Editing a nanobody against a DUF2087 protein

The starting design is a nanobody that sits across two helical stretches and the nearby loops of a DUF2087 domain-containing protein from Actinomycetes. Every structure and binding outcome here is computed, and none has been measured.

Target: MSSRSSPPTVGRRLRLPEYADEATRALFRAFVRDGRLVTLPAKSVRRVQLLDHVAQLFEPGLRYTEPVVTRILSAVYDDHATLRRALVDHGFLSRHHGVYWRSGGTVDV

Starting nanobody: EVQLVESGGGLVQPGGSLRLSCAASDYTSSIDRMGWYRQAPGKGREFVAAIYSGSYIRYADSVKGRFTISRDNSKNTVYLQMNSLRAEDTAVYYCAADEDDPSDHHYWGQGTQVTVSS

The predicted pose of the binder on its target:
């Protein structure tokens, strides 16, 4: 029996990936403290790279209501609405009628 | 303020190709991101593709392998090559751009219609 549909729980934090390259380590050093995003990067390439890591909190193939998205994002950033909007605007999440799902970002490779 | 001028939309049969163009002008700082969004009748606006300074590119999952975004920095012009078009690609396509400014304004073009119909 598999629990592949289990969504992330409230309180999950951003983690530096095991075997992260230097670019990823530098990104986390600059913008992440204690598993939380300190600020969104002003430069859009760095912002998008960081958003890809935030998107990993969401499992491909699952559907999320907005309250669940809010709880997941609030665990990693105070301004969850700005973060949610950025994930949609940059193509990591899609939404329709209050339901969100992963539609972009790095997956199983 | 940034002005975006789109072109290249039209009517095409399934499996066909179109190339969209969007030129930016009247910017006060360098253009950071240029990209494409689309809106089908009765649906919300959906991300399609974007290219960032430094040639970093992202695509929506639904268009990967069929659409290619590129940018001519000397003209601040972004292109979307759309191949293997399908009926579900029918939409108004909007160009978008962000200036490299903390204000992070989103600028939008007027939109160009793409219709894929047999």
């Amino acid at each position: 029996m598999s629990s592949r549909s289990s969504p992330p729980t409230v309180g999950r934090r951003l983690r530096l990936p095991e075997y992260a390259d230097e670019a990823t380590r530098a990104l986390f050093r600059a913008f992440v403290r204690d598993g939380r995003l300190v600020t969104l990067p002003a430069k859009s390439v760095r912002r998008v790279q960081l958003l890809d890591h935030v998107a990993q909190l969401f499992e491909p193939g699952l559907r999320y209501t907005e309250p669940v998205v809010t709880r997941i994002l609030s665990a990693v950033y105070d301004d969850h609405a700005t973060l949610r909007r950025a994930l949609v605007d940059h193509g990591f999440l899609s939404r329709h009628h209050g339901v969100y799902w992963r539609s972009g970002g790095t997956v199983d490779v | 303020e940034v002005q975006l001028v789109e072109s290249g939309g039209g009517l095409v049969q399934p499996g066909g190709s179109l190339r969209l163009s969007c030129a930016a002008s009247d910017y006060t700082s360098s253009i950071d991101r240029m990209g494409w969004y689309r809106q089908a009748p009765g649906k919300g606006r959906e991300f399609v593709a974007a290219i960032y300074s430094g040639s970093y590119i992202r695509y929506a999952d639904s268009v990967k392998g069929r659409f290619t975004i590129s940018r001519d920095n000397s003209k601040n012009t972004v292109y979307l090559q759309m191949n293997s078009l399908r009926a579900e690609d029918t939409a108004v396509y909007y160009c978008a751009a962000d200036e490299d400014d903390p204000s992070d304004h989103h600028y939008w073009g007027q939109g160009t219609q793409v219709t894929v119909s047999s």

Numbering runs sequentially along each chain, with no antibody scheme. In the nanobody's CDR2, Y52 and Y56 lie against the target's helical V45 and V48, and Y52 also touches and hydrogen-bonds to target H90. Nearby, R58 hydrogen-bonds to the backbone of target H90 and G91 and rests on F92. From CDR1, D32 hydrogen-bonds to target S44, while R33 leans on H90. The framework joins in too: Y37 bonds to the backbone of target D89, F47 covers H90 and G91, and D61 pairs backbone to backbone with S103.

Each step edits the nanobody and is compared with the incumbent, the best design so far.

Step 1 is D32T/Y56L, and predicted affinity decreases. Threonine replaces the carboxylate that bonded to target S44, and leucine replaces the ring over V45 and V48. The variant cannot be placed reliably on the target, and either edit could be responsible.

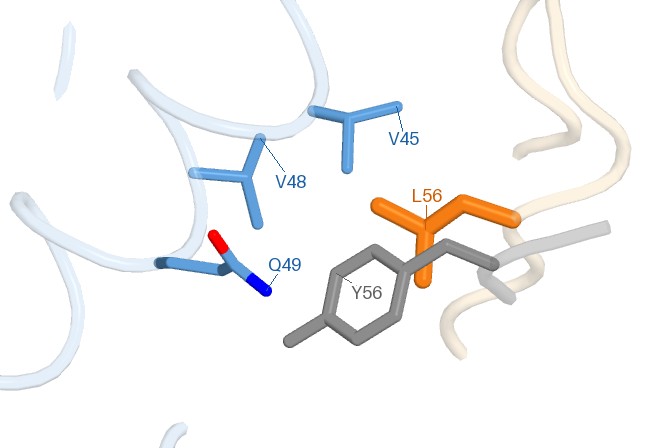
Y56L near target V45, V48 and Q49, with the old side chain gray, the new one orange and target residues blue. Dashes in these pictures mark polar contacts in a single prediction; some don't hold up in repeat predictions, and the text doesn't count them.

Step 2, R58L, is predicted to impair binding. Leucine cannot make arginine's hydrogen bonds to the backbone of target H90 and G91. The binding mode becomes uncertain, which suggests that this design leans on those bonds.

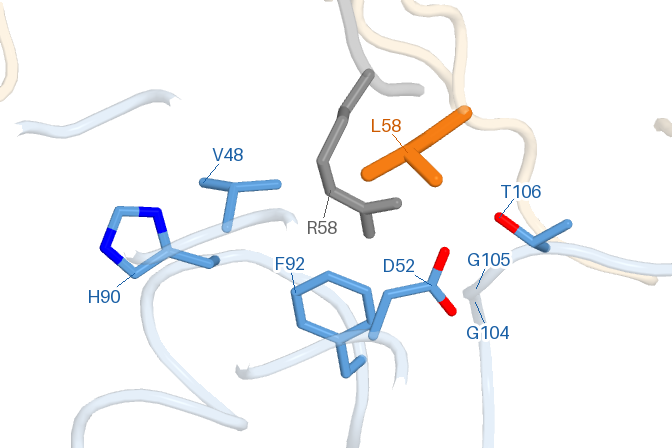
R58L with target V48, H90, F92 and nearby residues.

Step 3 tries Y52R/Y56S, a predicted loss. Both CDR2 rings leave the target's valines, giving way to a charged chain and a small polar group. Neither is a natural partner for a hydrophobic patch, and no dependable complex emerges.

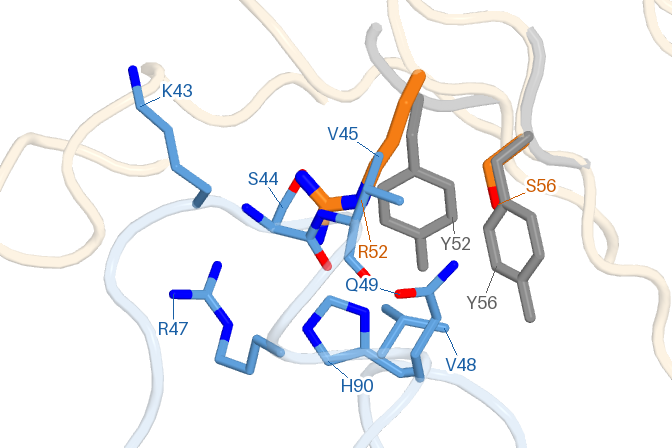
Y52R/Y56S laid onto the incumbent's pose, near target V45, V48 and H90.

In step 4, H106Y underperforms in silico. This CDR3 histidine only grazes target D89, yet with tyrosine the placement is unreliable. So light a contact does little to explain the result.

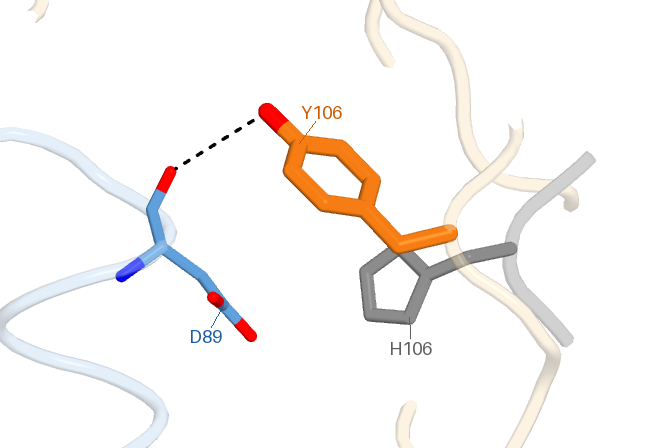
H106Y beside target D89.

With Y52R/R58G in step 5, predicted affinity is lower. The pair removes both CDR2 side chains that hydrogen-bond to target H90, and glycine leaves nothing to rest on F92. The pose is unresolved, and the two effects cannot be separated.

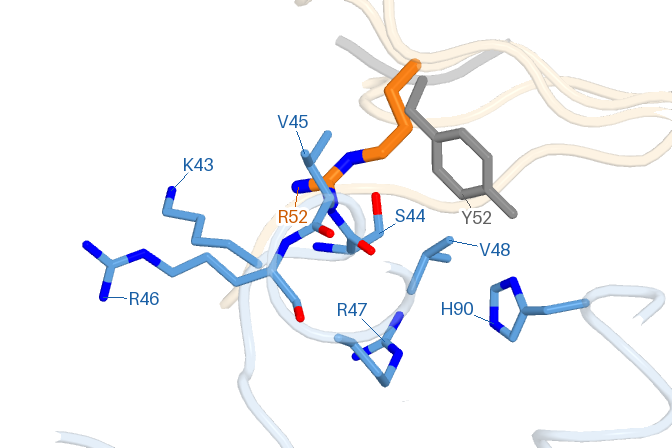
Y52R laid onto the incumbent's pose, near target S44, V45, V48 and H90.

Step 6, S53N/Y56F, gives a predicted loss. S53 in CDR2 only brushes target V45, and phenylalanine keeps the ring at 56 while dropping its hydroxyl. Both edits look mild, and the old contacts do not reveal why the model no longer settles on a complex.

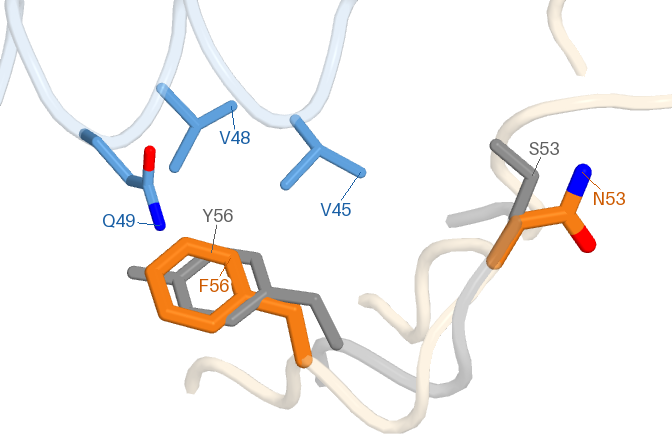
S53N/Y56F near target V45, V48 and Q49.

Step 7 brings S53V/R58S, and predicted affinity decreases. Valine puts a branched hydrophobic group near target V45, while serine is probably too short to reach either F92 or the backbone that arginine held. No trustworthy pose shows which matters more.

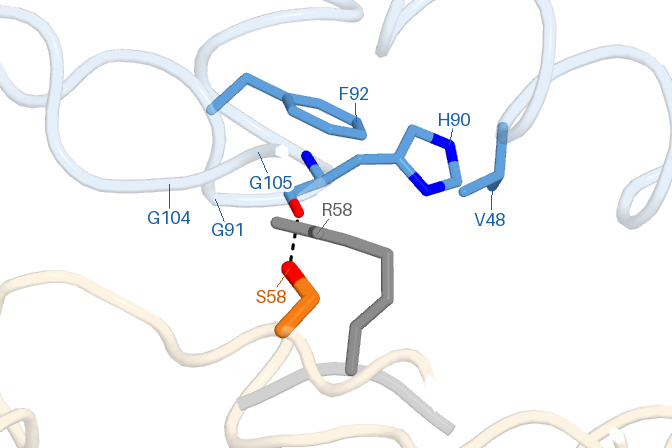
R58S with target V48, H90, G91, F92 and nearby residues.

D32S/Y52E, step 8, is predicted to impair binding. Serine shortens the partner of target S44, and glutamate puts a charge where a ring covered V45, V48 and H90. Burying that charge could be costly, though the new arrangement is too uncertain to tell.

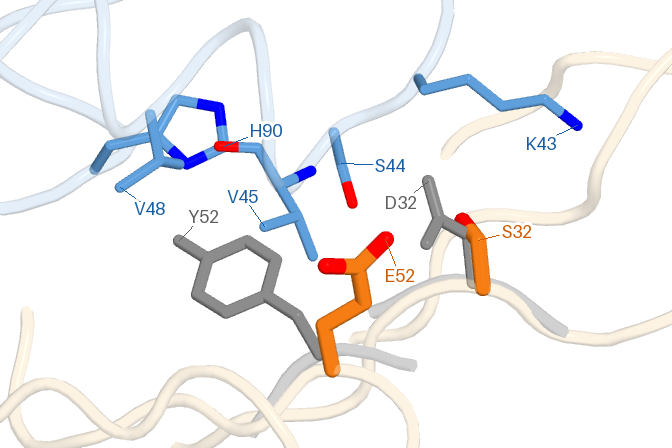
D32S/Y52E laid onto the incumbent's pose, near target S44, V45, V48 and H90.

Step 9 is Y52F alone, and it underperforms in silico. The ring stays and only the hydroxyl goes, yet the nanobody loses its well-defined placement. This points to tyrosine's hydrogen bond with target H90 as an important part of the fit.

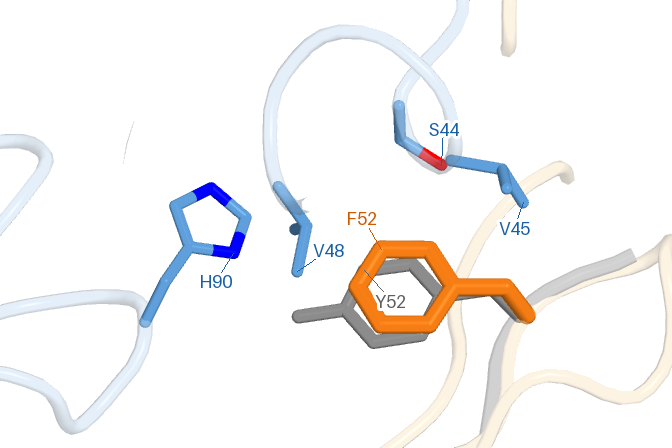
Y52F laid onto the incumbent's pose, near target S44, V45, V48 and H90.

For R58W in step 10, predicted affinity is lower. Tryptophan offers plenty of surface for target F92, but its rigid bulk is unlikely to reproduce arginine's bonds to the H90 and G91 backbone. The modelled complex is unreliable.

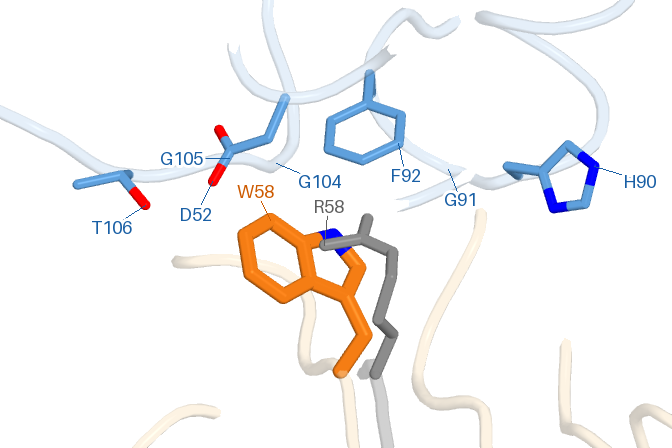
R58W with target H90, G91, F92 and nearby residues.

Step 11 combines Y56W/D104K for a predicted loss. It enlarges the ring over target V45 and V48 and reverses the charge of a CDR3 residue that has no lasting target contact. Crowding at 56 is possible, but the pose is in doubt and neither edit is isolated.

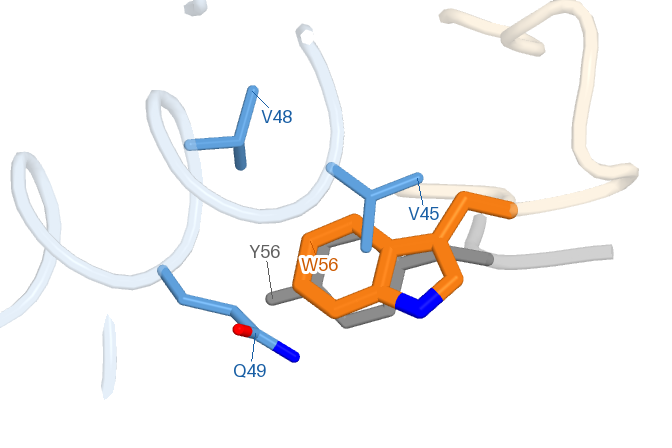
Y56W near target V45, V48 and Q49.

Step 12 is R33F/D100E, and predicted affinity increases. In CDR3, D100 had no consistent partner, whereas glutamate, one methylene longer, forms a salt bridge with the target's loop residue K43. In CDR1, where arginine leaned on target H90, phenylalanine only skims S44 and H90. The added reach is an appealing explanation, but removing a positive charge near K43 could also help. Both edits enter the incumbent.

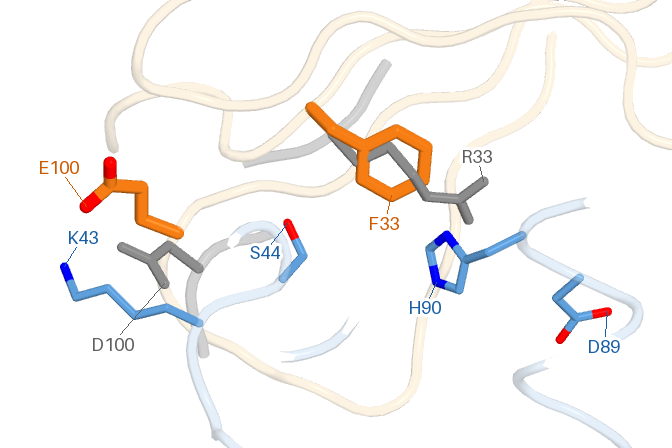
R33F/D100E with target K43, S44, D89 and H90.

Step 13, I57T/R58L, outperforms the incumbent in silico. Position 57 in CDR2 has no persistent target contact before or after. By now R58 lies against target V48 and F92 and bonds to the H90 backbone; leucine gives up that bond and keeps the hydrophobic contacts.

The same R58L was a predicted loss in step 2. Perhaps the K43 salt bridge makes the backbone bond dispensable, or perhaps threonine, which suits extended strands, helps support the loop. An edit's value can depend on the rest of the binder. Both edits are carried forward.

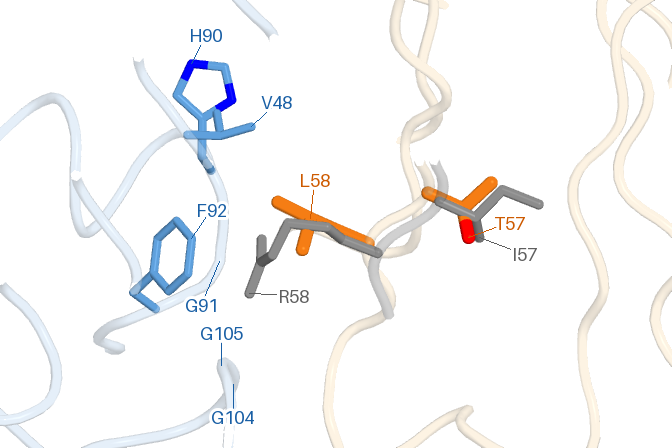
I57T/R58L with target V48, H90, G91, F92 and nearby residues.

With Y52H in step 14, predicted affinity decreases sharply. Tyrosine here spans target S44, V45, V48 and H90 and hydrogen-bonds to H90. Histidine is aromatic and can form hydrogen bonds, but it is shorter and more polar, and no convincing pose results. Taken with Y52F, this suggests that the site needs both the ring and a hydroxyl at its tip.

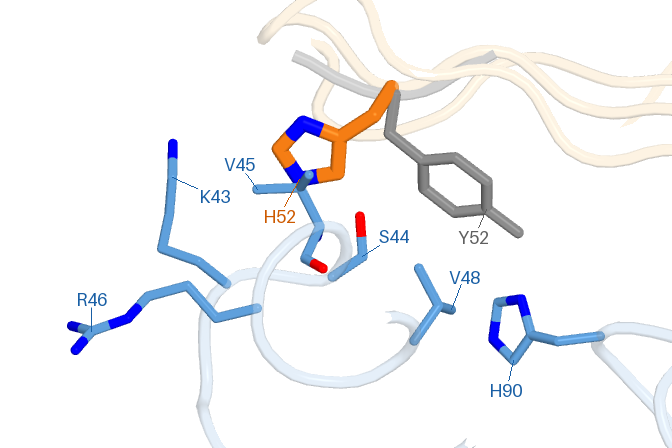
Y52H laid onto the incumbent's pose, near target S44, V45, V48 and H90.

Step 15, S53H/L58S, brings a large predicted loss. Histidine adds bulk where serine just brushed target V45, and serine at 58 removes leucine's cover over V48 and F92. Crowding or lost packing could each account for the ill-defined complex.

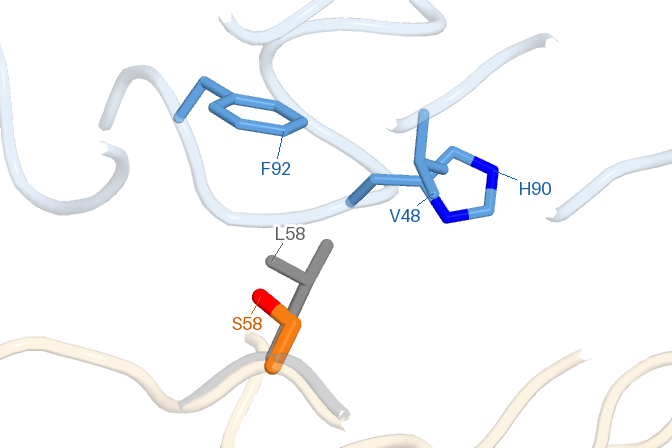
L58S laid onto the incumbent's pose, near target V48, H90 and F92.

S55D, step 16, is predicted to improve binding. Neither serine nor aspartate holds a steady target contact at this CDR2 position, although the nanobody's F33 now settles against target S44. The effect seems indirect, perhaps through loop shape or attraction to a target face bearing K43 and R47, and the contacts leave it largely unexplained. D55 joins the incumbent.

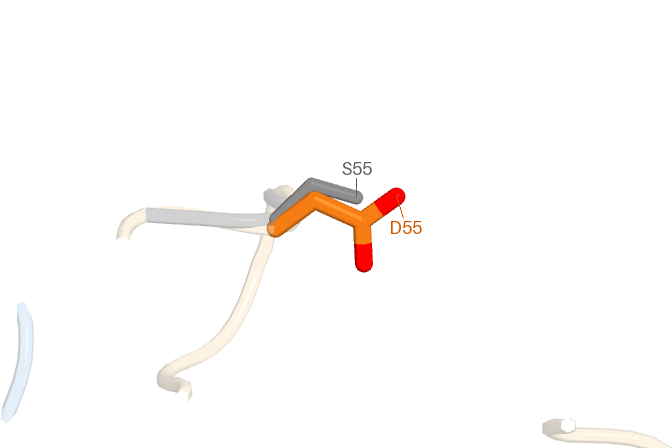
S55D, with no target residue close enough to be drawn.

Step 17 tries F33R/E100D, and predicted affinity is much lower. This undoes step 12, taking away the ring against target S44 and H90 and shortening the side chain that bridged to K43. The nanobody no longer finds a clear position. The F33/E100 pair evidently still matters, though the share of each remains unknown.

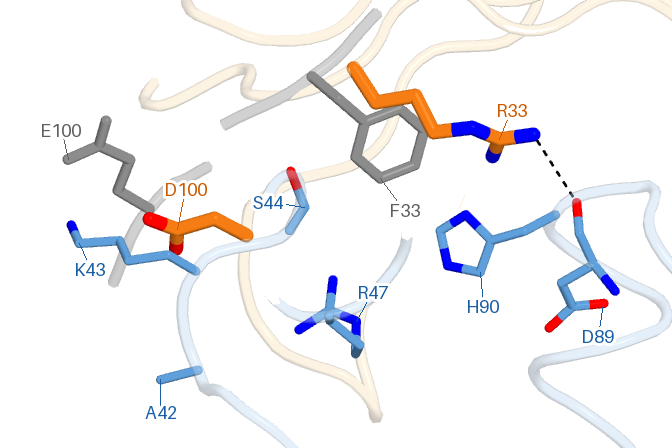
F33R/E100D with target K43, S44, H90 and nearby residues.

Step 18 is S53D, a predicted gain. Where serine only grazed target V45, aspartate rests against it and forms a salt bridge with K43, while the nanobody's F33 loses its packing against S44. A short acidic side chain appears to suit this spot between a valine and a lysine. Asparagine, valine and histidine all lack that charge, but each came with another edit, so their own effects are unclear. D53 is kept.

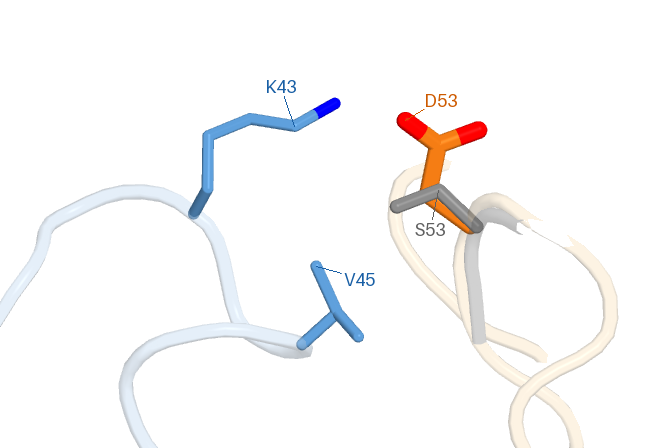
S53D with target K43 and V45.

The best design overall carries R33F/S53D/S55D/I57T/R58L/D100E. Its predicted affinity is far higher than that of the starting design, and its interface is modelled with confidence.

Final nanobody: EVQLVESGGGLVQPGGSLRLSCAASDYTSSIDFMGWYRQAPGKGREFVAAIYDGDYTLYADSVKGRFTISRDNSKNTVYLQMNSLRAEDTAVYYCAADEEDPSDHHYWGQGTQVTVSS

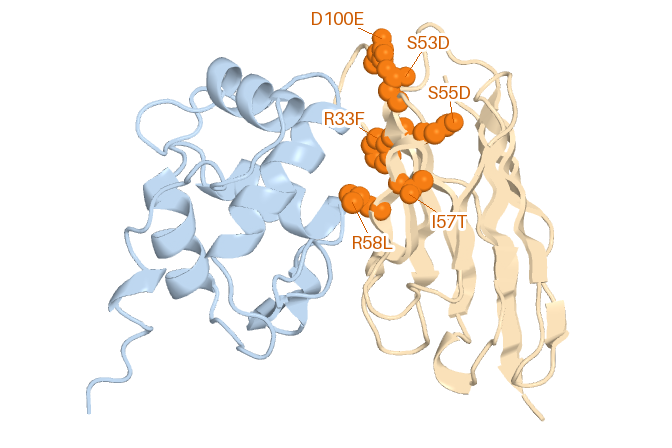
The final complex, with the target pale blue, the nanobody pale orange and side chains that differ from the start as orange spheres.

The predictions favor a binder that covers the target's V45, V48, H90 and F92 with aromatic and aliphatic side chains and offers negative charge to K43. Tyrosine at binder position 52 is central, supplying both packing and a hydrogen bond to H90. Y56 lies along target V45, V48 and Q49, F33 meets H90, and leucine at 58 suits V48 and F92, at least alongside T57, F33 and E100. For target K43, the favored partners are aspartate at 53 and the longer glutamate at 100, and aspartate at 55 helps without a direct contact.

The favored design also retains the original supports: D32 at target S44, Y37 at the D89 backbone, F47 over H90 and G91, and D61 at S103 and now G104. The framework contacts among these were never varied. The predictions argue against replacing Y52, even conservatively, and against reverting F33 and E100 together. Tryptophan at 58 and tyrosine at 106 also fare worse in the starting design. Very small residues at 58 and substitutions at 32 or 56 deserve caution too, though they were only tried alongside other edits.